# Interface replacements in an antibody Fv against a DUF1659 protein

The target was a DUF1659 domain-containing protein from Candidatus Epulonipiscium sp.

Target sequence: MALVTNVTGTKLNLKFQDGDKSISKTYGNIKADATDQNIYDVAKNIASLSEKAVESVKKIVETELAEV

Starting Fv: VH: EVQLVESGGGLVQPGGSLRLSCAASGFSISSYNMHWVRQAPGKGLEWVGWIGAKLGFSDYADSVKGRFTISADTSKNTAYLQMNSLRAEDTAVYYCARGGRKRSYWGQGTLVTVSS VL: DIQMTQSPSSLSASVGDRVTITCRASQDISKLLAWYQQKPGKAPKLLIYSADTLQSGVPSRFSGSGSGTDFTLTISSLQPEDFATYYCQQLYQWPFTFGQGTKVEIK

A model of the two together, with the target as the first chain:
């Protein structure tokens, strides 16, 4: 019995400082073959268009466990 | 009251270095993107670069890339423009500004003259 | 890079005239364009953002229009304090380029 892990989705989360709170935005539509540097470059481009500074960038990876 | 004050301009020889400061008050630079814009005497406005101080995101115009570095010290609420390998064409008034898609707050500028 | 082309480069006008300045982007920038006024020795002042939204405290004789690649700043009745240089700036993607400027002079 062997388990395999399959990536089924990748998302980008940006958190922006807003006073004492943070506002979080999650972006789907990340290509399966995107590298971490590609994703970080996308995050940087999104951040450059904002008035508010980004406080964190996260990659969210969804995986499926399956038995072969 | 939001205010931005640039300082550190002056006369410098070609190939020299200079660091400009942009002191912010009325807001925290850790919460806003900061931009540098310059204007050569008698010429138009040229975007220089930006910084997001929290994560240190920055980008630069091709004309200054590799020579200029934007940084921030959030404890002093101040952004910096480090200019290295200065050239005569870098002679300009340098402004700092707050924001991304609109620039409603600008400093009064500091003059940098690069001349032998 | 997105090139911003202003027209005209300069103009002469009289107090009371209607003044129109245009700005063209080398690619579609949606409505992500700002207009600035600059007087000699002063920092630029924001007039219009998002192509057509008037900044707080700016007189209503200033208006902006356009989307995509073609944008217009209009001063409906020129006042003595409006003699200045005007710049557009695209805010669609870095480098956030400016037009070359339009100098409005007294006739």
């Amino acid at each position: 019995m062997a388990l395999v892990t399959n990536v089924t989705g990748t998302k980008l989360n940006l958190k922006f400082q807003d006073g004492d709170k943070s506002i979080s935005k999650t972006y789907g539509n990340i290509k399966a073959d995107a590298t971490d540097q590609n994703i970080y470059d996308v995050a940087k481009n999104i951040a450059s268009l904002s008035e508010k500074a980004v406080e964190s960038v996260k990659k969210i990876v969804e995986t499926e466990l399956a038995e072969v | 009251e939001v205010q931005l004050v640039e300082s550190g301009g002056g006369l410098v020889q070609p190939g020299g270095s200079l660091r400009l400061s942009c002191a912010a008050s009325g807001f925290s630079i850790s919460s806003y993107n900061m931009h540098w814009v310059r204007q050569a005497p008698g010429k138009g406005l040229e975007w220089v670069g930006w910084i997001g101080a929290k994560l240190g995101f920055s980008d630069y115009a091709d004309s200054v890339k590799g020579r200029f570095t934007i940084s921030a010290d959030t404890s002093k609420n101040t952004a910096y423009l480090q200019m290295n390998s200065l050239r005569a064409e870098d002679t300009a008034v340098y402004y700092c500004a707050r924001g991304g898609r609109k620039r409603s707050y600008w400093g009064q500028g500091t003059l940098v003259t690069v001349s032998s | 890079d997105i090139q911003m082309t202003q027209s005209p480069s300069s103009l002469s006008a009289s107090v009371g005239d209607r003044v129109t300045i245009t700005c063209r982007a080398s690619q579609d920038i949606s409505k992500l364009l700002a207009w600035y006024q600059q007087k000699p020795g002063k920092a630029p002042k924001l007039l219009i953002y998002s192509a057509d939204t008037l900044q707080s405290g700016v007189p209503s004789r200033f208006s902006g229009s356009g989307s995509g690649t073609d944008f217009t700043l209009t001063i409906s009745s020129l006042q003595p304090e409006d003699f200045a240089t005007y710049y557009c700036q695209q805010l669609y993607q870095w480098p956030f380029t400016f037009g070359q400027g339009t100098k409005v002079e007294i006739k």

All structures and binding effects described here were predicted by computation, and none was measured.

## CDR-H1 and the neighbouring loops

The first variant was VH Y32->D + VH N33->S, and the predicted verdict was an impaired binder. (Binder residues carry VH or VL, unprefixed residues are the target's, and numbering is sequential along each chain.) VH Y32 had rested against E51 and K52. VH N33 had hydrogen-bonded to the backbone of A47 and S50, while its own backbone paired with that of E51. The variant could not be placed reliably, but aspartate may have repelled E51, and serine may have been too short to replace the asparagine. The starting Fv remained the current lead.

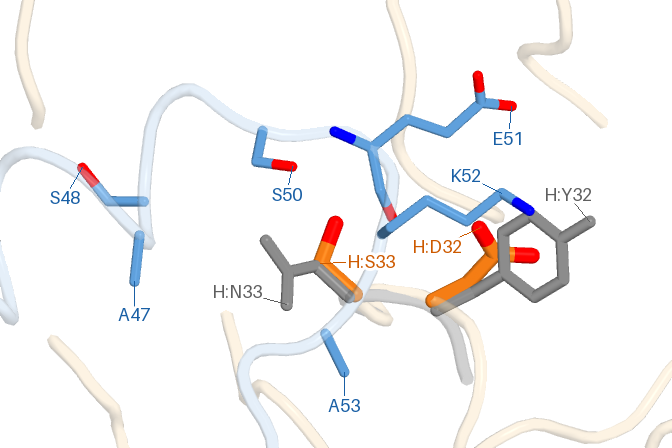
VH Y32->D + VH N33->S laid onto the earlier pose near A47, S50, E51 and K52, with old side chains gray, new ones orange and target residues blue. Throughout, dashed lines are the polar contacts of just the one model drawn; the text follows the consensus of the predictions, so the two can differ.

Against the current lead, VH N33->S + VH D59->E + VH R101->S lost on predicted affinity. Besides the asparagine, this changed VH D59, which had formed a salt bridge with K44, and VH R101, which had lain against L49 and bonded to its backbone. No trustworthy pose emerged to show which change mattered.

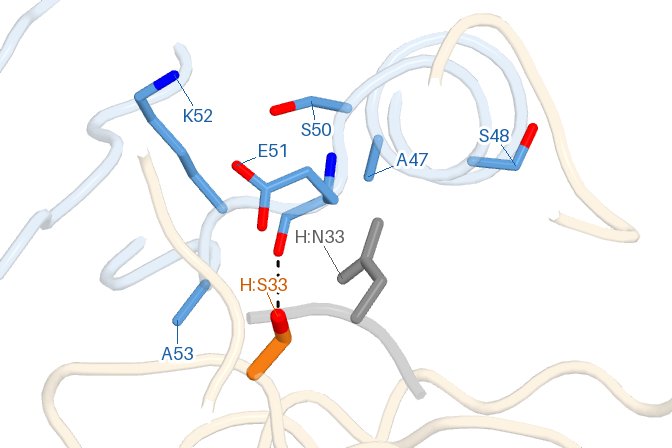
VH N33->S beside target A47, S48, S50 and E51.

The VH L55->W + VH F57->H + VH R101->I variant was predicted to bind less tightly than the current lead. VH L55 had lain along V54, E55 and S56, and VH F57 had covered Y40, K44, A47 and V57. A smaller, more polar histidine plausibly suited that patch less well, although the new binding geometry was uncertain and either other replacement could have contributed.

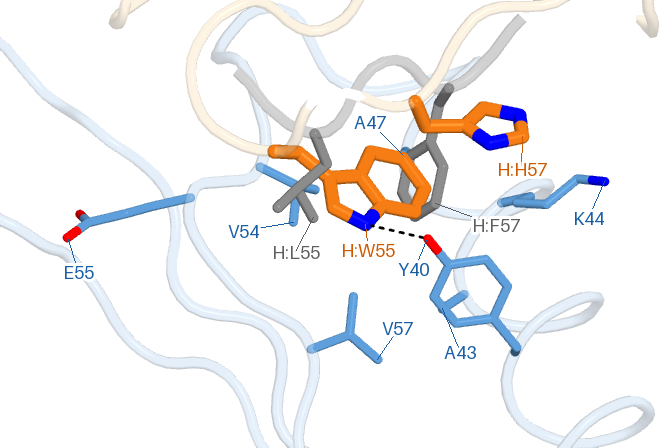
VH L55->W + VH F57->H near target Y40, K44, A47, V54 and V57.

What VH Y32->A + VH N33->L + VH S58->G did, basically, was reduce predicted binding. Leucine is about the size of asparagine but cannot make its side-chain hydrogen bonds, and alanine removed the ring beside E51 and K52. Glycine may also have loosened the backbone through which VH S58 had bonded to K44. Without a dependable pose, these remained inferences.

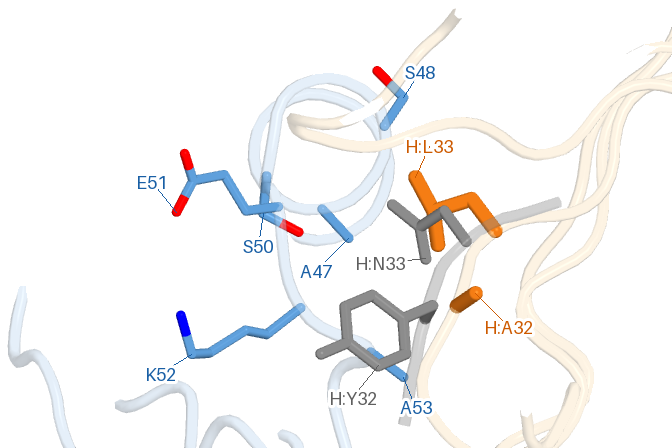
VH Y32->A + VH N33->L beside target A47, S50, E51 and K52.

With VH Y32->Q + VH R98->H + VH G100->R, the computed affinity fell. VH R98 had formed a salt bridge with E51, which a shorter, mostly neutral histidine would struggle to keep. VH G100 had paired backbones with S50, at a distance that may have left arginine awkwardly placed, and the VH Y32 ring was gone again. The modelled complex was too uncertain to separate these effects.

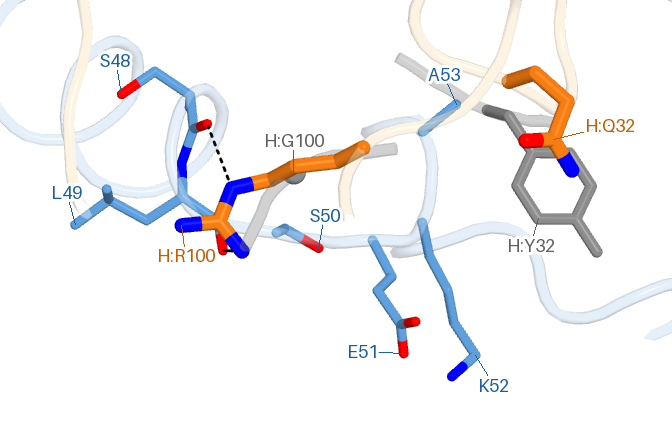
VH Y32->Q + VH G100->R beside target residues S48 to A53.

## CDR-H2 and the target's helix and strand

For VH K54->G + VH L55->A + VL Y92->E, the model expected binding to hold. VH K54 had leaned on E55, which glycine only grazed. VH A55 gave up the leucine's contacts with E55 and S56, but stayed against V54 and gained a backbone hydrogen bond to it. VH F57 also picked up A43 and V54, so gains may have offset losses. VL position 92 only brushed L49 with either side chain. These replacements were not kept.

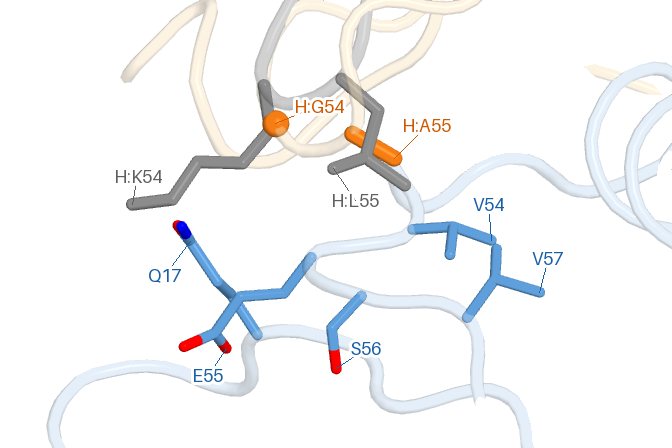
VH K54->G + VH L55->A near target Q17, V54, E55 and S56.

Next came VH F57->W + VH S58->T, and the predicted verdict was an improved binder. VH W57 kept the phenylalanine's contacts with Y40, K44, A47 and V57, extended to A43 and V54, and hydrogen-bonded to Y40. An indole offers both a broader surface and an NH donor, which probably suited this patch between helix and strand. VH T58 retained the backbone bond to K44, so tryptophan looked like the main contributor, though it was not tested alone.

Elsewhere, VH S31 gained contact with Q17, VH L55 left S56, and VH D59 lost its packing against K44 while keeping the salt bridge. This variant became the current lead.

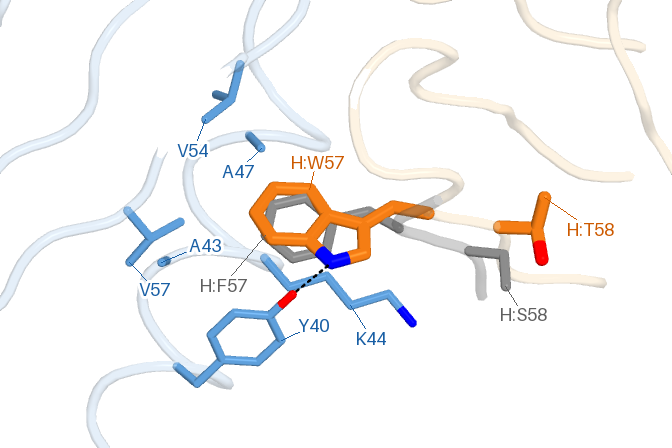
VH F57->W + VH S58->T with target Y40, A43, K44, A47, V54 and V57.

Against the current lead, VH W50->F + VH T58->D + VH D59->W lost heavily on predicted affinity. VH W50 had covered A47 and S48 on the helix, while VH T58 and VH D59 had both engaged K44. No convincing complex was obtained. Shrinking one ring while replacing the lysine's acidic partner with a bulky one could well have spoiled the fit along the helix.

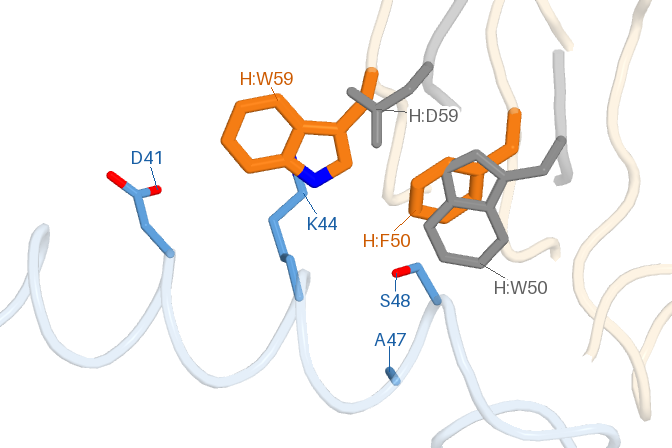
VH W50->F + VH D59->W near target D41, K44, A47 and S48.

The VH Y32->L + VH L55->H + VH R101->I variant was predicted to bind far less tightly than the current lead. The original residues had met the target at separate places: VH Y32 at E51 and K52, VH L55 at V54 and E55, and VH R101 at L49. Disturbing them together may have been too much, but the variant's placement was too doubtful to reveal a cause.

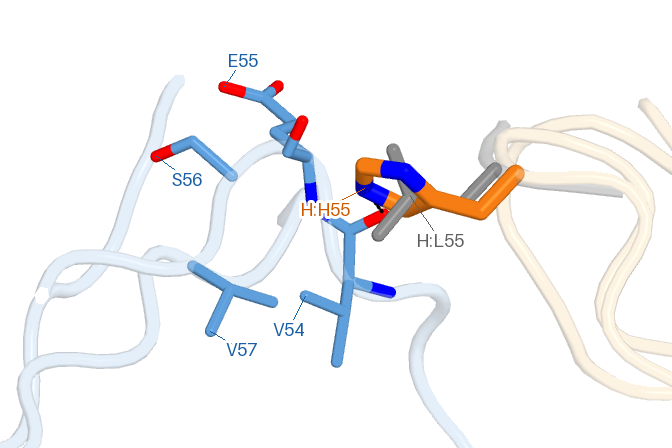
VH L55->H beside target V54, E55, S56 and V57.

What VH W57->I + VL L91->I did was reduce modelled binding. VH I57 touched only K44, losing the rest of the tryptophan's patch and the hydrogen bond to Y40, and VH T58 lost its backbone bond to K44. New contacts with N45 from VL Y92 and VL W94 apparently did not compensate. VL position 91 only skimmed L49 before and after, so the missing indole was the likelier cause.

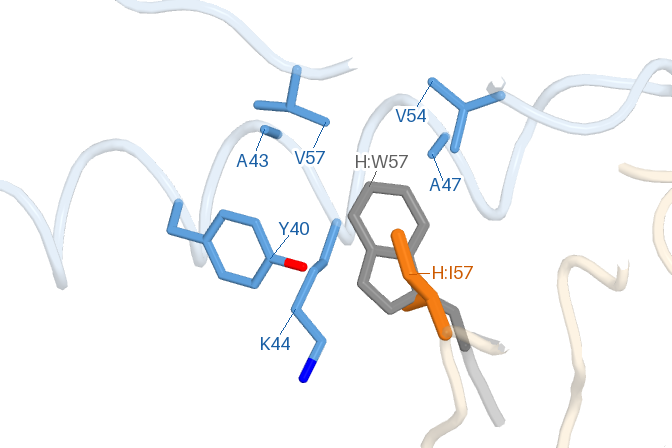
VH W57->I with target Y40, A43, K44, A47, V54 and V57.

With VH H35->N + VH L55->Y + VH T58->W, the predicted affinity fell. VH Y55 left E55 but reached Y40, S56 and V57 and paired backbones with V54. VH W58 kept the backbone bond to K44, and VL W94 gained contact with K44, N45 and S48. VH N35 lost the histidine's faint touch on S48. These contacts did not explain the decline, a reminder that touching more of the target need not help.

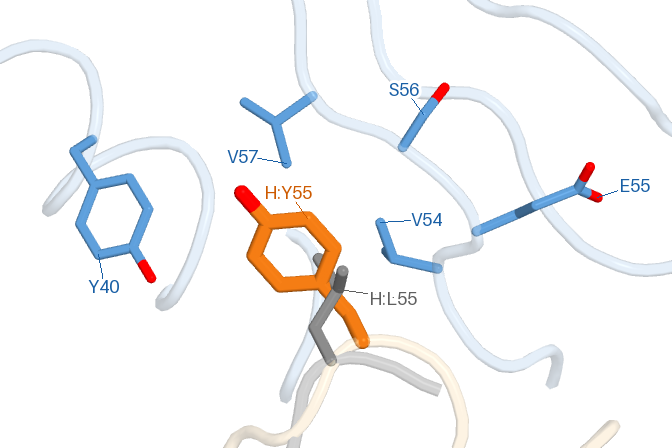
VH L55->Y near target Y40 and residues V54 to V57.

## CDR-H3 and the target's loop

For VH R101->K + VL L91->I, binding was expected to hold. VH R101 had rested against L49 and paired with its backbone, whereas the lysine made no consistent contact. VL I91 stayed at the fringe of L49. The arginine's contacts therefore seemed dispensable in this setting, and the current lead was unchanged.

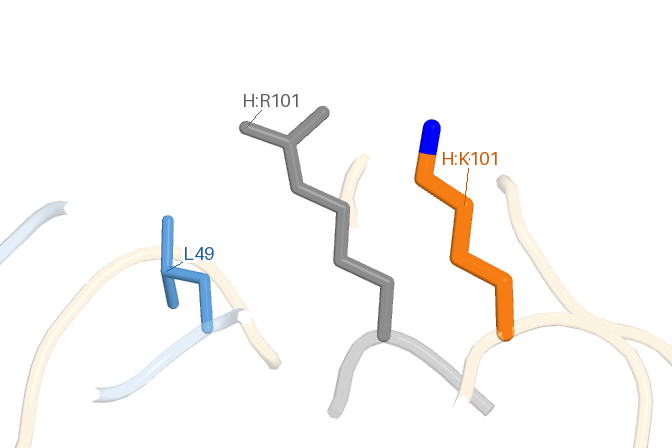
VH R101->K beside target L49.

For VH G100->F + VH R101->K + VL Q93->A, the predicted verdict was an improved binder. In the current lead, VH G100 had only grazed L49, S50 and E51. Now the backbones of VH F100, VH K101, VH R103 and VH S104 hydrogen-bonded to E51, and VH K101 also lay against E51 and bonded to the L49 backbone. VL A93 just reached L49, where the glutamine had made no lasting contact.

In exchange, E51 lost its salt bridge with VH R98 and its contact with VH Y32, and VH R103 came close to the similarly charged K52. CDR-H3 seemed to have rearranged to cradle the carboxylate with backbone NH groups. Replacing a flexible glycine could have favored that shape, but no variant isolated it. All three replacements entered the current lead.

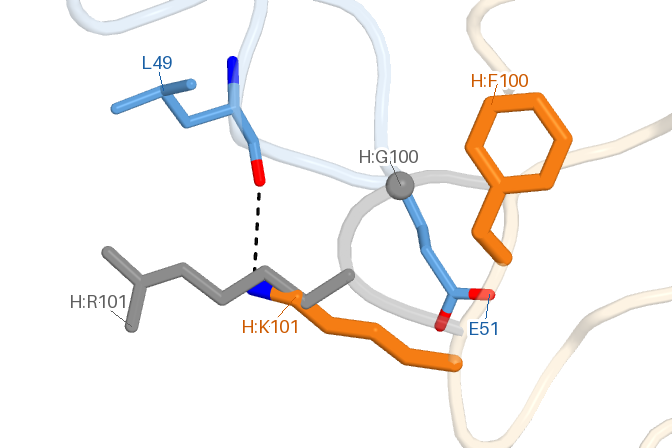
VH G100->F + VH R101->K near target L49 and E51, with the old binder laid onto the new pose.

Against the current lead, VH Y32->L + VH N33->R + VH K101->E lost badly on computed affinity. VH Y32 had still touched K52, and VH N33 had kept its bonds to the target backbone. No reliable arrangement was found, but arginine was probably too long for the asparagine's site, and VH E101 would have put a negative charge beside E51.

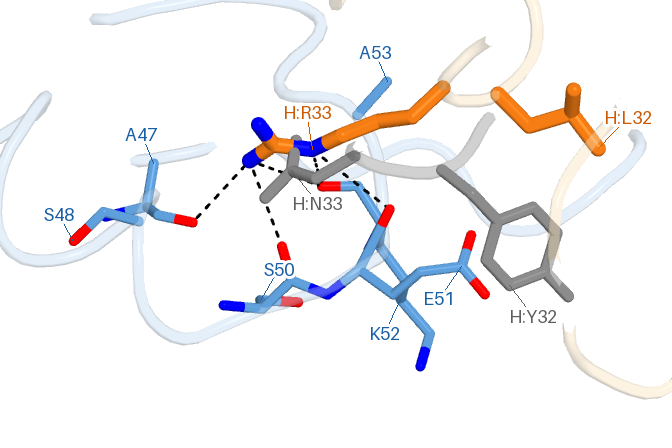
VH Y32->L + VH N33->R beside target A47, S50, E51 and K52.

## CDR-L3 and the charged VH positions

The VL Y92->F + VL F96->I variant was predicted to bind less tightly than the current lead. VL F96 had sat against S48 and L49, which isoleucine scarcely reached, while VL position 92 stayed peripheral. The VH D59 salt bridge disappeared, as did the bonds from VH F100 to E51 and VH K101 to L49, although VH N33 gained a bond to S50 and VH K54 to Q17. The VL F96 ring may have helped seat the neighbouring VH loops.

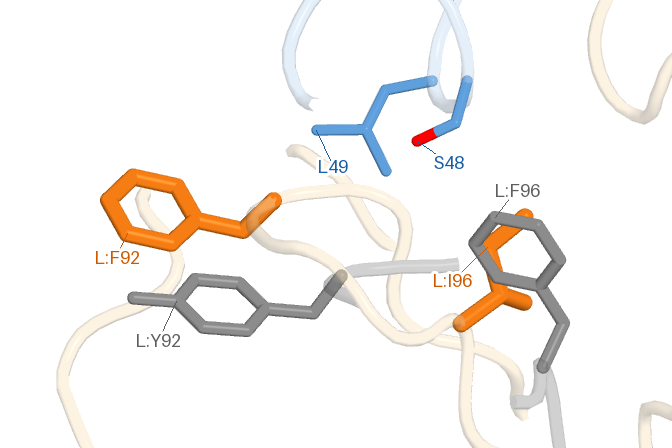
VL Y92->F + VL F96->I beside target S48 and L49.

What VH D59->E + VH G99->L + VL L91->I did was reduce predicted binding. VH E59 kept the salt bridge and added packing against K44, while VH position 99 and VL position 91 remained marginal contacts. VH Y32 regained E51, but VH F100 and VH K101 lost their backbone bonds to it, and VH K101 lost its bond to L49. Leucine in place of glycine may have distorted CDR-H3.

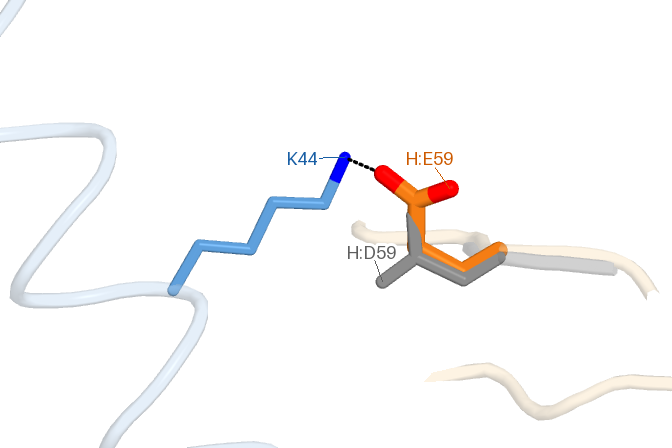
VH D59->E beside target K44.

With VH D59->S + VH K102->N, the modelled affinity fell. Serine could not maintain the salt bridge and hardly reached K44. VH K102 had bonded to E51 through its backbone, whereas asparagine merely brushed it, and VH F100 and VH K101 also lost their hydrogen bonds to the target. Either the missing charge pair or a shifted loop could have been responsible.

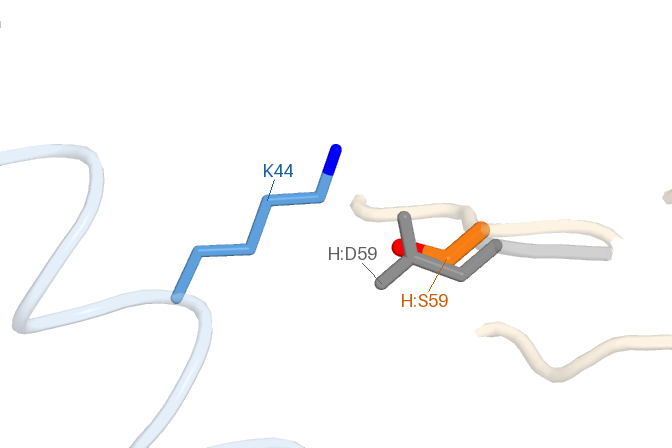
VH D59->S beside target K44.

For VH I29->V + VH R103->H + VL L91->I, the model expected binding to rise. VH H103 kept the backbone bond to E51 and settled against that residue, without the arginine's close approach to K52. A mostly neutral side chain plausibly relieved the repulsion. VH position 29 had no regular target contact and VL position 91 still only skimmed L49, though indirect effects remained possible. All three replacements were kept.

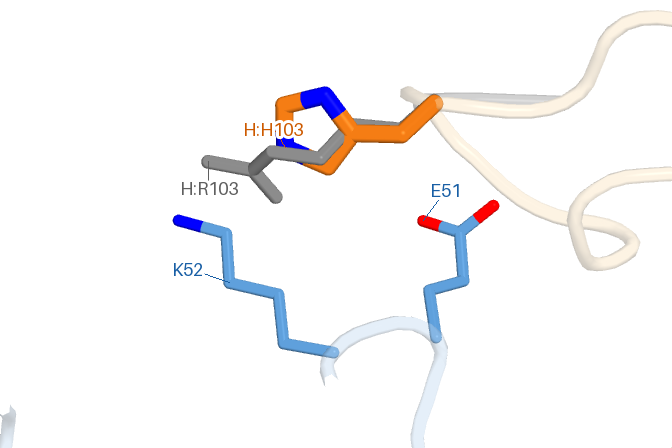
VH R103->H beside target E51 and K52.

## The whole interface

That last variant was the best overall, carrying VH I29->V + VH F57->W + VH S58->T + VH G100->F + VH R101->K + VH R103->H + VL L91->I + VL Q93->A. It was predicted to bind far better than the starting Fv, with moderate confidence in the modelled interface.

Final Fv: VH: EVQLVESGGGLVQPGGSLRLSCAASGFSVSSYNMHWVRQAPGKGLEWVGWIGAKLGWTDYADSVKGRFTISADTSKNTAYLQMNSLRAEDTAVYYCARGFKKHSYWGQGTLVTVSS VL: DIQMTQSPSSLSASVGDRVTITCRASQDISKLLAWYQQKPGKAPKLLIYSADTLQSGVPSRFSGSGSGTDFTLTISSLQPEDFATYYCQQIYAWPFTFGQGTKVEIK

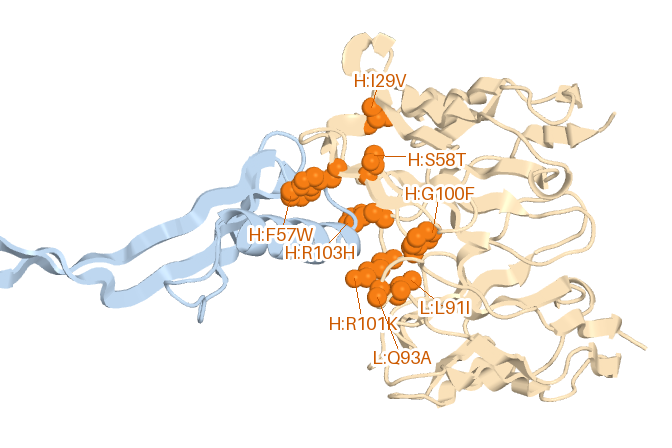
The final complex, with the target pale blue, the binder pale orange and side chains that differ from the start as orange spheres.

Along the target's helix and strand, the predictions favored a large aromatic with a hydrogen-bond donor at VH 57, spanning the patch around Y40, A47 and V54. They also favored an acid at VH 59 facing K44, with VH W50 and VL F96 keeping their rings against the end of the helix.

At the target's loop, they favored hydrogen bonds involving backbone: VH S31 paired with A53, asparagine at VH 33 reaching A47 and S50, and VH residues 100 to 104 gathered around E51. Tyrosine at VH 32 and a mostly neutral residue at VH 103 appeared to suit the neighbourhood of K52.

Variants that shrank those aromatics, replaced VH N33 or disturbed the CDR-H3 bonds to E51 were predicted to fare worse, as were those with a ring at VH 55. Because every variant combined replacements, these preferences for individual positions remained inferences.